Interviewer: A phenylalanine on a loop is the landmark of this site, on a TfoX N-terminal domain-containing protein from Chloroflexota.

The target sequence is: MAYNQTLAERVHTILKDEGVVEKKMFGGVDYLLNGNMACGVHGENLIVRVGEERYEEILTHPLAKPFDLTGKPMTGWVEILPTGTSRDVDLAGWVRTGIAYARSLPSKK

The starting minibinder, 92 residues long, is: SDNYKYLPMNDEEFENGVKDLAIAFKELGIIITEEAIKKFSKKTVRRLADTFMYIEAGVLEHDPKTGKLYNKDGKLSEFTRFFLKAIKEALQ

Folding the sequences together gives this model.
């Protein structure tokens, strides 16, 4: 609804064999592995769950910004600007970062 | 700018948000009709949607026994009062 559907289709293609569940709600689309959100597409940006350990390192990337839903950054979550996902290899790298972190988490159902 | 967190909700976004909220509440075991949700302001619908996004992201944890929302550190979330008030109003 309020998300770049072309970007979401590219993310879906990367994730099609990873056992993720696609959830469309509140104007975006999220991709969950074993009940844990790994990444999503909201507006024009990719949202990636990177976790607290790597968060500050990843934020040094010029196209990664804190993800912020209500004016307060969510530690361990980054937002990737459109130029950071324009190339397929860059998009795949971010998506796989989110999947790797989500796979490290306890399953939620 | 594309400051997604503060853009006003248009009518289509409101209508879809109402439907999504009914589903989201049901996933928590709370049955609230779309009709009841439609009585909320656009601001309240947006704030509820944000709260559910926090729950999905694991930032907030819902206690089904008390209805309270907790932060990752185990402290009561500032969102609890708003969340419980909205539910109470929708069920009246």
């Amino acid at each position: 609804m309020a998300y770049n559907q072309t970007l979401a289709e590219r993310v879906h293609t990367i994730l099609k064999d990873e056992g993720v569940v696609e959830k469309k709600m509140f104007g975006g689309v999220d991709y969950l592995l074993n009940g844990n959100m790994a990444c999503g597409v909201h507006g024009e940006n990719l949202i990636v769950r990177v976790g607290e350990e790597r968060y500050e390192e990843i934020l040094t990337h010029p196209l990664a910004k804190p993800f912020d839903l209500t004016g307060k950054p969510m530690t361990g979550w980054v937002e990737i600007l459109p130029t950071g996902t324009s190339r397929d290899v860059d998009l795949a790298g971010w998506v796989r970062t989110g999947i790797a972190y989500a796979r490290s988490l306890p399953s939620k159902k | 700018s594309d400051n997604y967190k503060y853009l006003p909700m248009n009518d289509e976004e409101f209508e879809n948000g109402v439907k999504d909220l009914a589903i989201a509440f049901k996933e928590l075991g709370i049955i609230i009709t779309e009709e009841a949700i439609k009585k909320f302001s656009k601001k309240t619908v947006r704030r509820l949607a944000d709260t559910f996004m926090y729950i999905e992201a694991g930032v907030l944890e819902h206690d089904p026994k008390t209805g309270k929302l907790y932060n990752k550190d185990g402290k009561l979330s500032e969102f609890t009062r708003f969340f419980l008030k909205a539910i109470k109003e929708a069920l009246q």

How do they meet?

Designer: Every structure and binding effect here is a model's prediction, not an experimental finding. That phenylalanine, target F26, lies against binder D20 and L21 from helix 1 and A49, F52 and M53 from helix 3. Helix 3 also reaches target L69, M74 and W77. Each step is compared with the parent, the best design so far.

Interviewer: What happens with binder edits L21V, F52G and E56K?

Designer: They rank far worse, with no reliable placement on the target. In the parent, L21 and F52 touch target F26, and E56 sits by target D30. Shrinking the hydrophobic pair probably uncovers the ring, and glycine may loosen helix 3, but no edit is isolated.

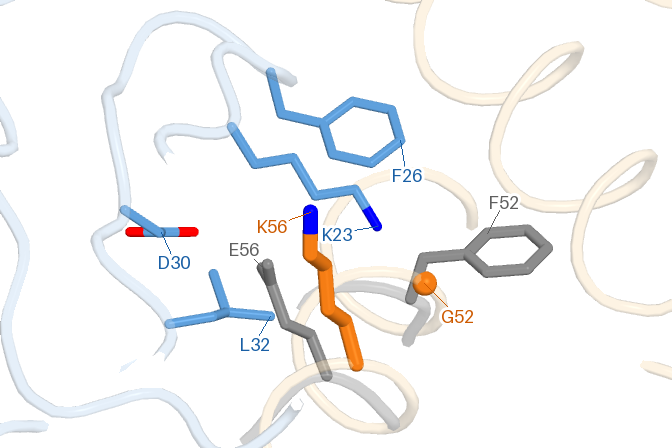
E56K and F52G laid onto the parent's pose near target F26 and D30, with old side chains gray, new ones orange and target residues blue. Here and below, any dashes link polar atoms that lie close in one sampled model; some don't hold up in repeat predictions, and the text doesn't count them.

Interviewer: And K5N, N16Y and A57Q?

Designer: That scores far below the parent, and its pose is uncertain. Binder loop residue K5 gives up the charge that pairs with target D68, while a polar glutamine replaces the alanine against target W77. Either could matter. N16, in helix 1, has no stable contact to lose.

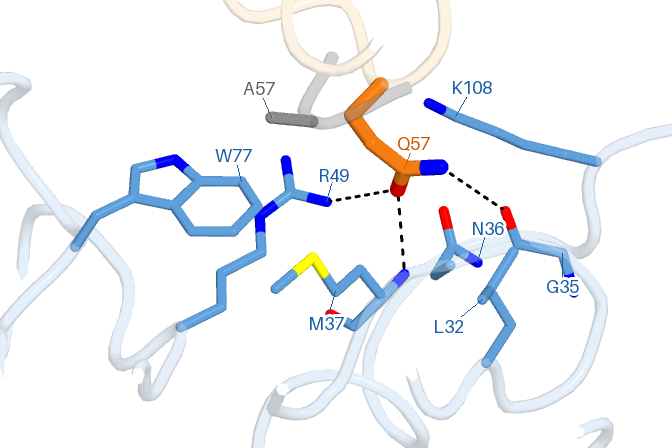
A57Q with target M37, R49 and W77.

Interviewer: How about D20F, D50T and M53Q?

Designer: The set is predicted to be very damaging, leaving no trustworthy pose. The parent's D20 hydrogen-bonds to the target F26 backbone, which a phenylalanine side chain cannot do. Binder D50 meets target L69 and T70, and M53 spans target F26, H42 and L69, so several contacts are at risk together.

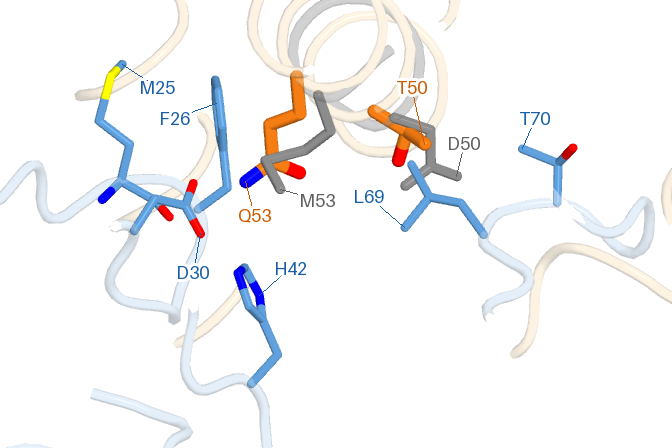
M53Q and D50T laid onto the parent's pose, beside target F26, H42, L69 and T70.

Interviewer: What comes of Y4R, N16E and D20V?

Designer: This step ranks worse. In a different pose, binder loop residue R4 gains a salt bridge to target E79 and a hydrogen bond to the target D68 backbone, and E16 reaches target F26. V20 still touches F26 but loses the backbone bond and target M25. The gains apparently fail to compensate.

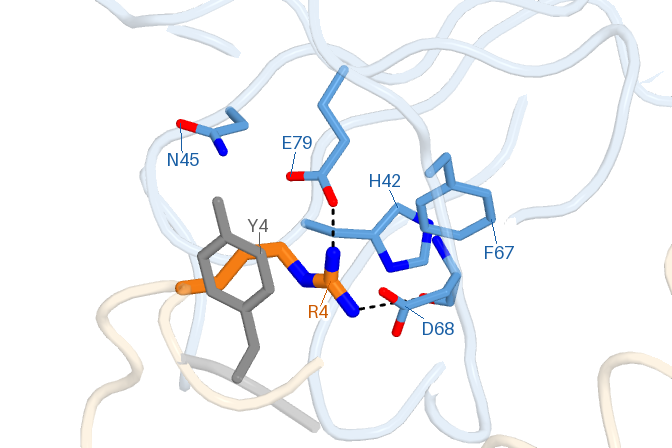
Y4R among target H42, F67, D68 and E79.

Interviewer: Where do K5Y, D50N and A57R land?

Designer: About level with the parent, which stays. Where A57 meets only target W77, R57 adds target M37 and M74, a hydrogen bond to H42 and a salt bridge with D30. Y5 trades the target D68 salt bridge for H42, F67 and L69, and N50 loses target L69. Gains and losses may cancel.

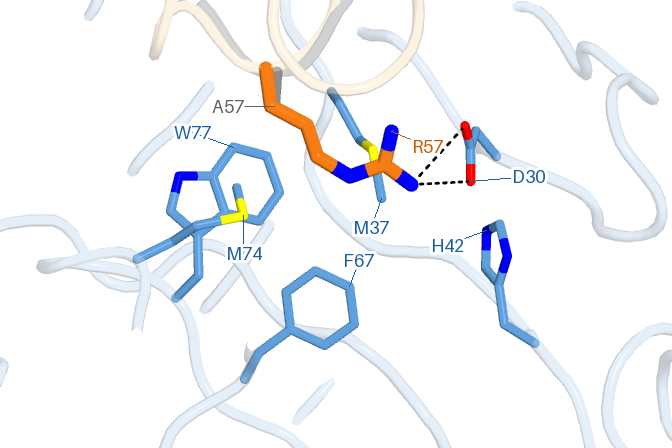
A57R with target D30, M37, H42, M74 and W77.

Interviewer: What about L21F, D50Y and A57N?

Designer: They score far below the parent, without a dependable pose. Bulky rings replace residues that rest against target F26, L69 and T70, and a polar amide replaces the methyl beside target W77. Crowding is plausible but unconfirmed.

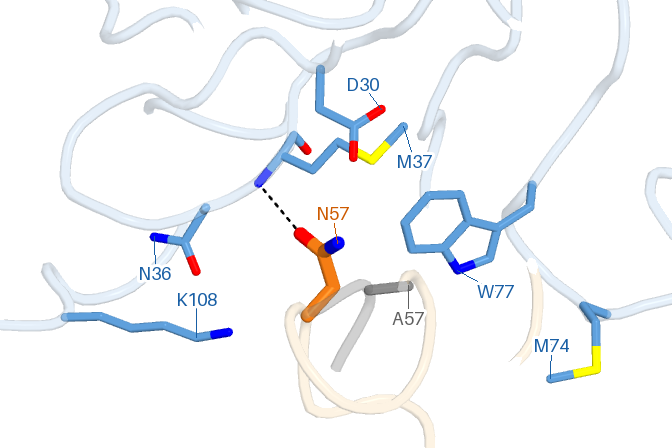
A57N near target M37, M74 and W77.

Interviewer: And Y54L with E56M?

Designer: The pair ranks better and becomes the parent. In helix 3, L54 keeps the tyrosine's contacts with target L69 and M74 while losing its hydrogen bond to T70. M56 lies against target M37, whereas glutamate sits by the similarly charged target D30. Less repulsion or a better hydrophobic fit could explain the gain.

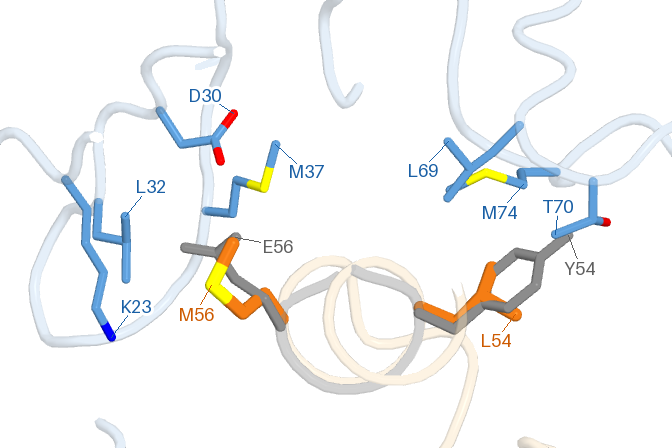
E56M and Y54L with target D30, M37, L69, T70 and M74.

Interviewer: What do N16E and A49E do?

Designer: They are predicted to be tolerated, with no real change, and the parent stays. Binder position 16 still lacks a steady partner. E49 touches target F26 as alanine does, perhaps through the nonpolar stem of its side chain.

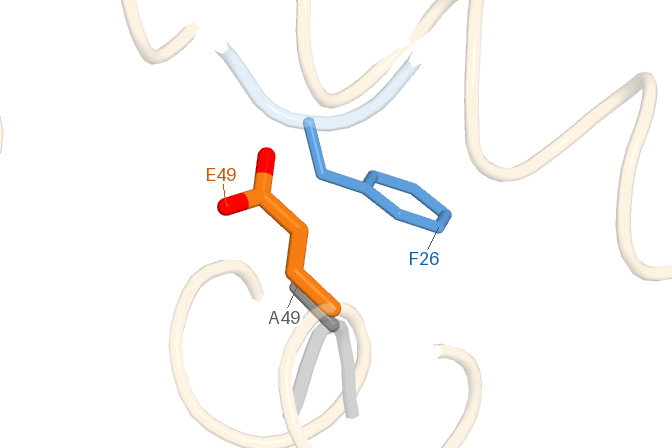
A49E beside target F26.

Interviewer: How do E27Y and M53Q fare?

Designer: They rank far worse. In helix 1, Y27 still touches target K23 but cannot keep glutamate's salt bridge. Q53 lies against target F26 and L69, bringing a polar amide to hydrophobic neighbours that probably suit methionine better. The share of each edit is unknown.

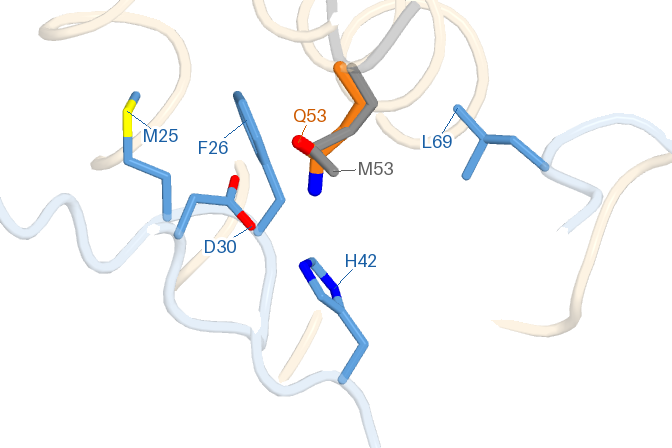
M53Q with target F26, H42 and L69.

Interviewer: Suppose the edits are E13D and A24K?

Designer: The result scores far below the parent. Both helix 1 positions only graze the target beforehand, and D13 still does. K24 presses against target M25, the pose shifts, and binder L21, I23 and E27 lose target F26, M25 and K23 respectively, though other contacts form. Lysine may be too large here.

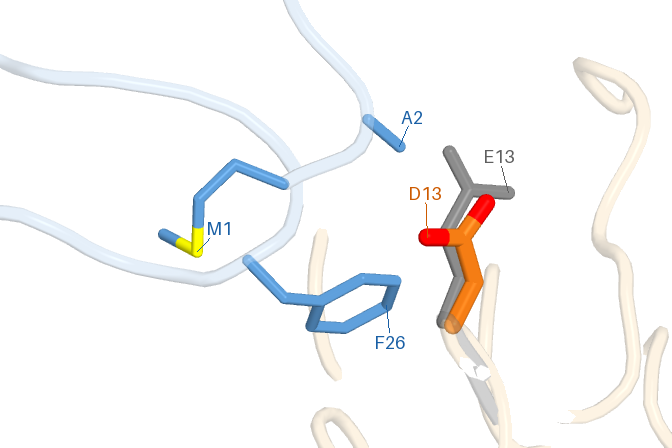
E13D near target M1, A2 and F26, with the old binder laid onto the new pose.

Interviewer: What about E13T and L54V?

Designer: Together they are predicted to be strongly damaging, and the pose is unresolved. The parent's E13 only brushes target M1, while L54 rests on target L69 and M74. Valine is shorter and less suited to a helix, which may matter, though E13T cannot be excluded.

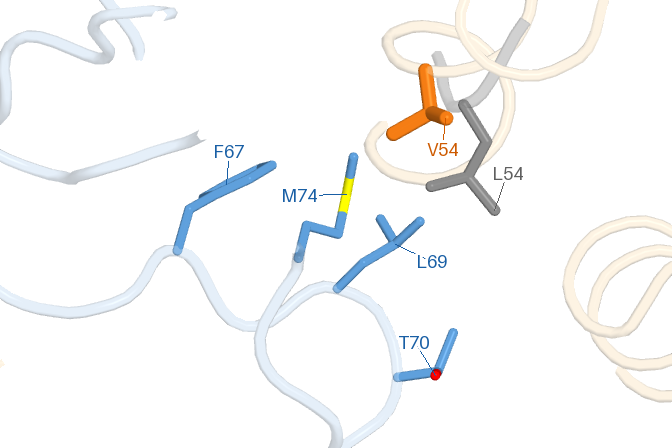
L54V with target L69, T70 and M74.

Interviewer: And G58E with V59I?

Designer: This step ranks far worse, with no convincing placement. In the parent's loop after helix 3, G58 skims target R49 and V59 touches target M74. Glycine may permit a turn that glutamate resists, but the contacts do not settle it.

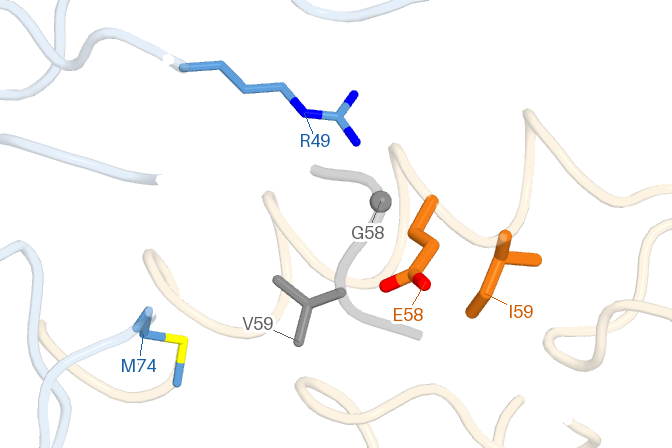
G58E and V59I beside target R49 and M74.

Interviewer: What happens with A49E, M56E and A57M?

Designer: The combination is predicted to be advantageous and becomes the parent. Alanine at 57 touches target W77, with a backbone hydrogen bond, while methionine reaches across target F67, M74 and W77. E49 keeps target F26, and E56 leaves target M37 to return beside D30. Filling the hydrophobic patch is a likely source of the gain, though A57M is not isolated.

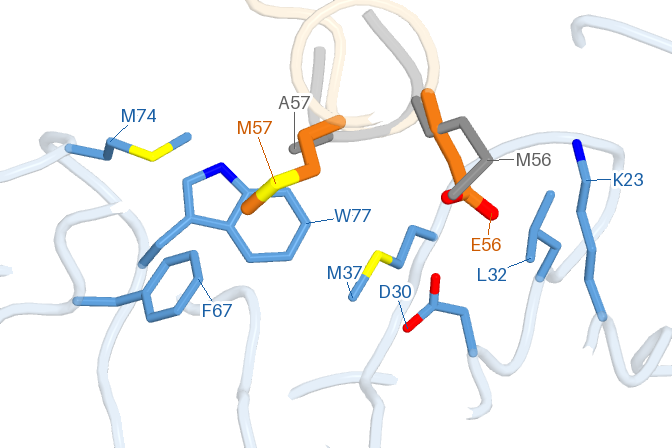
A57M and M56E with target D30, M37, F67, M74 and W77.

Interviewer: How do Y4I, D20S and E56A compare?

Designer: They score far below the parent. S20 retains contact with target F26 but loses the backbone hydrogen bond and target M25. A56 leaves target D30, and I4 loses a faint touch on target T70. Binder M53 also moves from target F26 to M37, suggesting a looser enclosure of the ring.

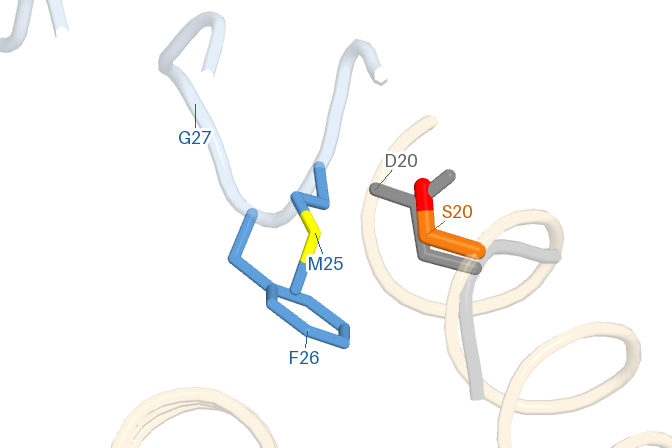
D20S with target M25, F26 and G27.

Interviewer: What of L54M and F79R?

Designer: They rank about the same and are not carried forward. M54 only brushes target L69 and M74, where leucine sits firmly, and R79 in helix 4 newly grazes target T70. Added contacts from binder D50 to target T70 and binder E56 to target M37 may compensate.

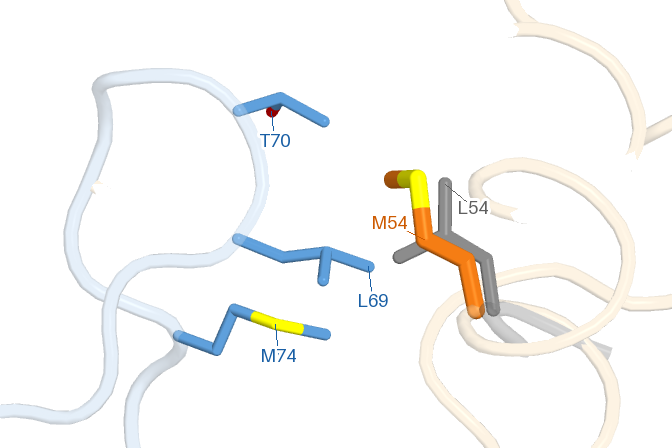
L54M near target L69, T70 and M74.

Interviewer: And E27N with E56A?

Designer: That pair is predicted to be very damaging. Neutral N27 loses the salt bridge to target K23, and A56 meets target M25 instead of D30. Binder D20 and I23 let go of M25, and M53 leaves target F26, so the disturbance seems to spread along the target loop.

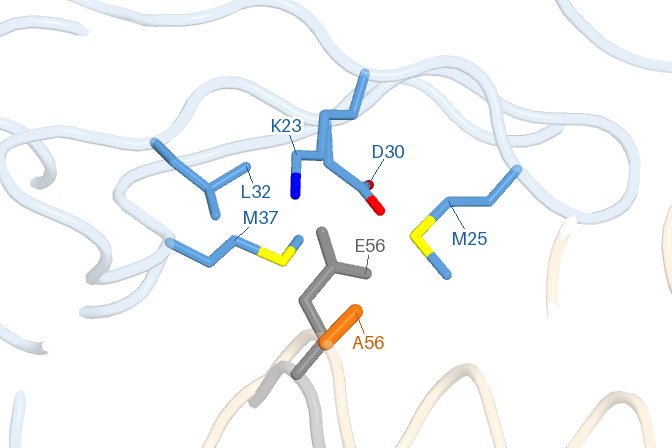
E56A with target K23, M25, D30 and M37.

Interviewer: Where do E49W, M57I and K72R come out?

Designer: They rank far worse. W49 keeps target F26 and adds a hydrogen bond to its backbone, and binder loop position 72 no longer sits near the like charge of target R49. I57 keeps target M74 and W77 but swaps F67 for M37. That swap or tryptophan's bulk may be costly, though the contacts hardly explain so large a drop.

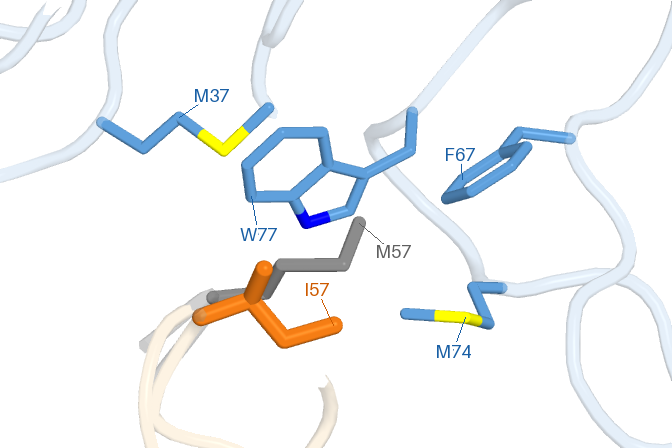
M57I among target M37, F67, M74 and W77.

Interviewer: What about D20L and E27Y?

Designer: The variant scores far below the parent. L20 touches target F26 without aspartate's backbone hydrogen bond, and Y27 loses target K23. Binder I23 and M53 also part from target M25 and F26 respectively. The original polar links may keep helix 1 aligned.

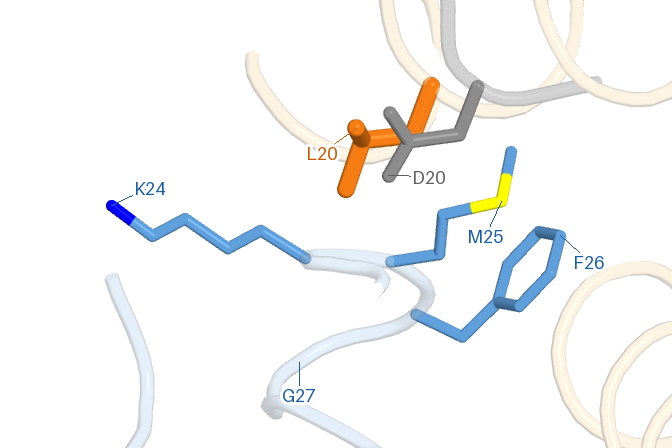
D20L beside target M25, F26 and G27.

Interviewer: And E27V, I55H and E56K?

Designer: They are predicted to be strongly damaging. K56 turns the like-charge pairing with target D30 into a salt bridge, but V27 loses the one with target K23, and H55 in helix 3 drops a slight contact with target K108. The new bridge apparently cannot offset the other changes.

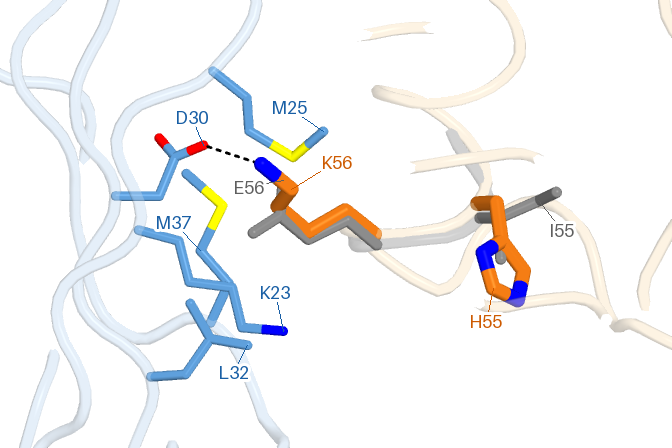
E56K and I55H with target K23, D30 and M37.

Interviewer: Which design is best overall?

Designer: The one carrying A49E, Y54L and A57M, with position 56 back at glutamate. It ranks far better than the start, and its interface is predicted with confidence.

Its sequence is: SDNYKYLPMNDEEFENGVKDLAIAFKELGIIITEEAIKKFSKKTVRRLEDTFMLIEMGVLEHDPKTGKLYNKDGKLSEFTRFFLKAIKEALQ

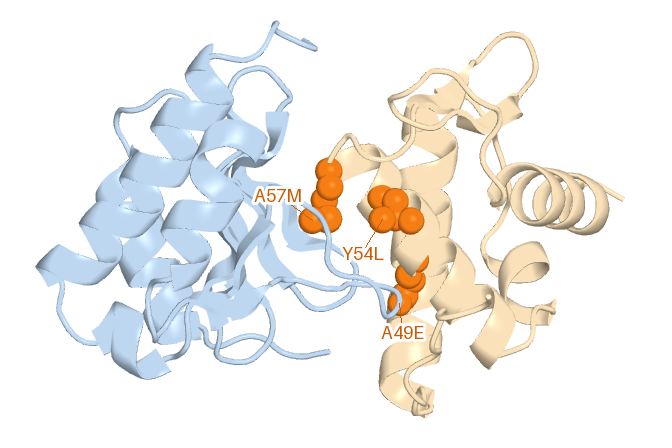
The whole final complex, target pale blue and binder pale orange, with the side chains changed by A49E, Y54L and A57M as orange spheres.

Interviewer: So what does this target want from a binder?

Designer: The predictions favor a hydrophobic cradle of binder L21, F52 and M53 around target F26, with I23 against target M25 and either alanine or glutamate at binder position 49. They also favor covering target F67, L69, M74 and W77, with leucine or perhaps methionine at binder position 54 and a long, flexible methionine at 57.

Among polar contacts, they favor binder D20 bonded to the target F26 backbone and binder E27 paired with target K23. Every variant replacing either ranks worse, though always alongside other edits. Binder E56 is acceptable despite the charge of target D30, and removing that mismatch does not reliably help.

The combinations to avoid include those that shrink the cradle, put glutamine at 53, bring beta-branched side chains to 54 or 57, place lysine at 24, or alter the binder loop at 58 and 59. Each of these warnings is inferred from edits made in groups.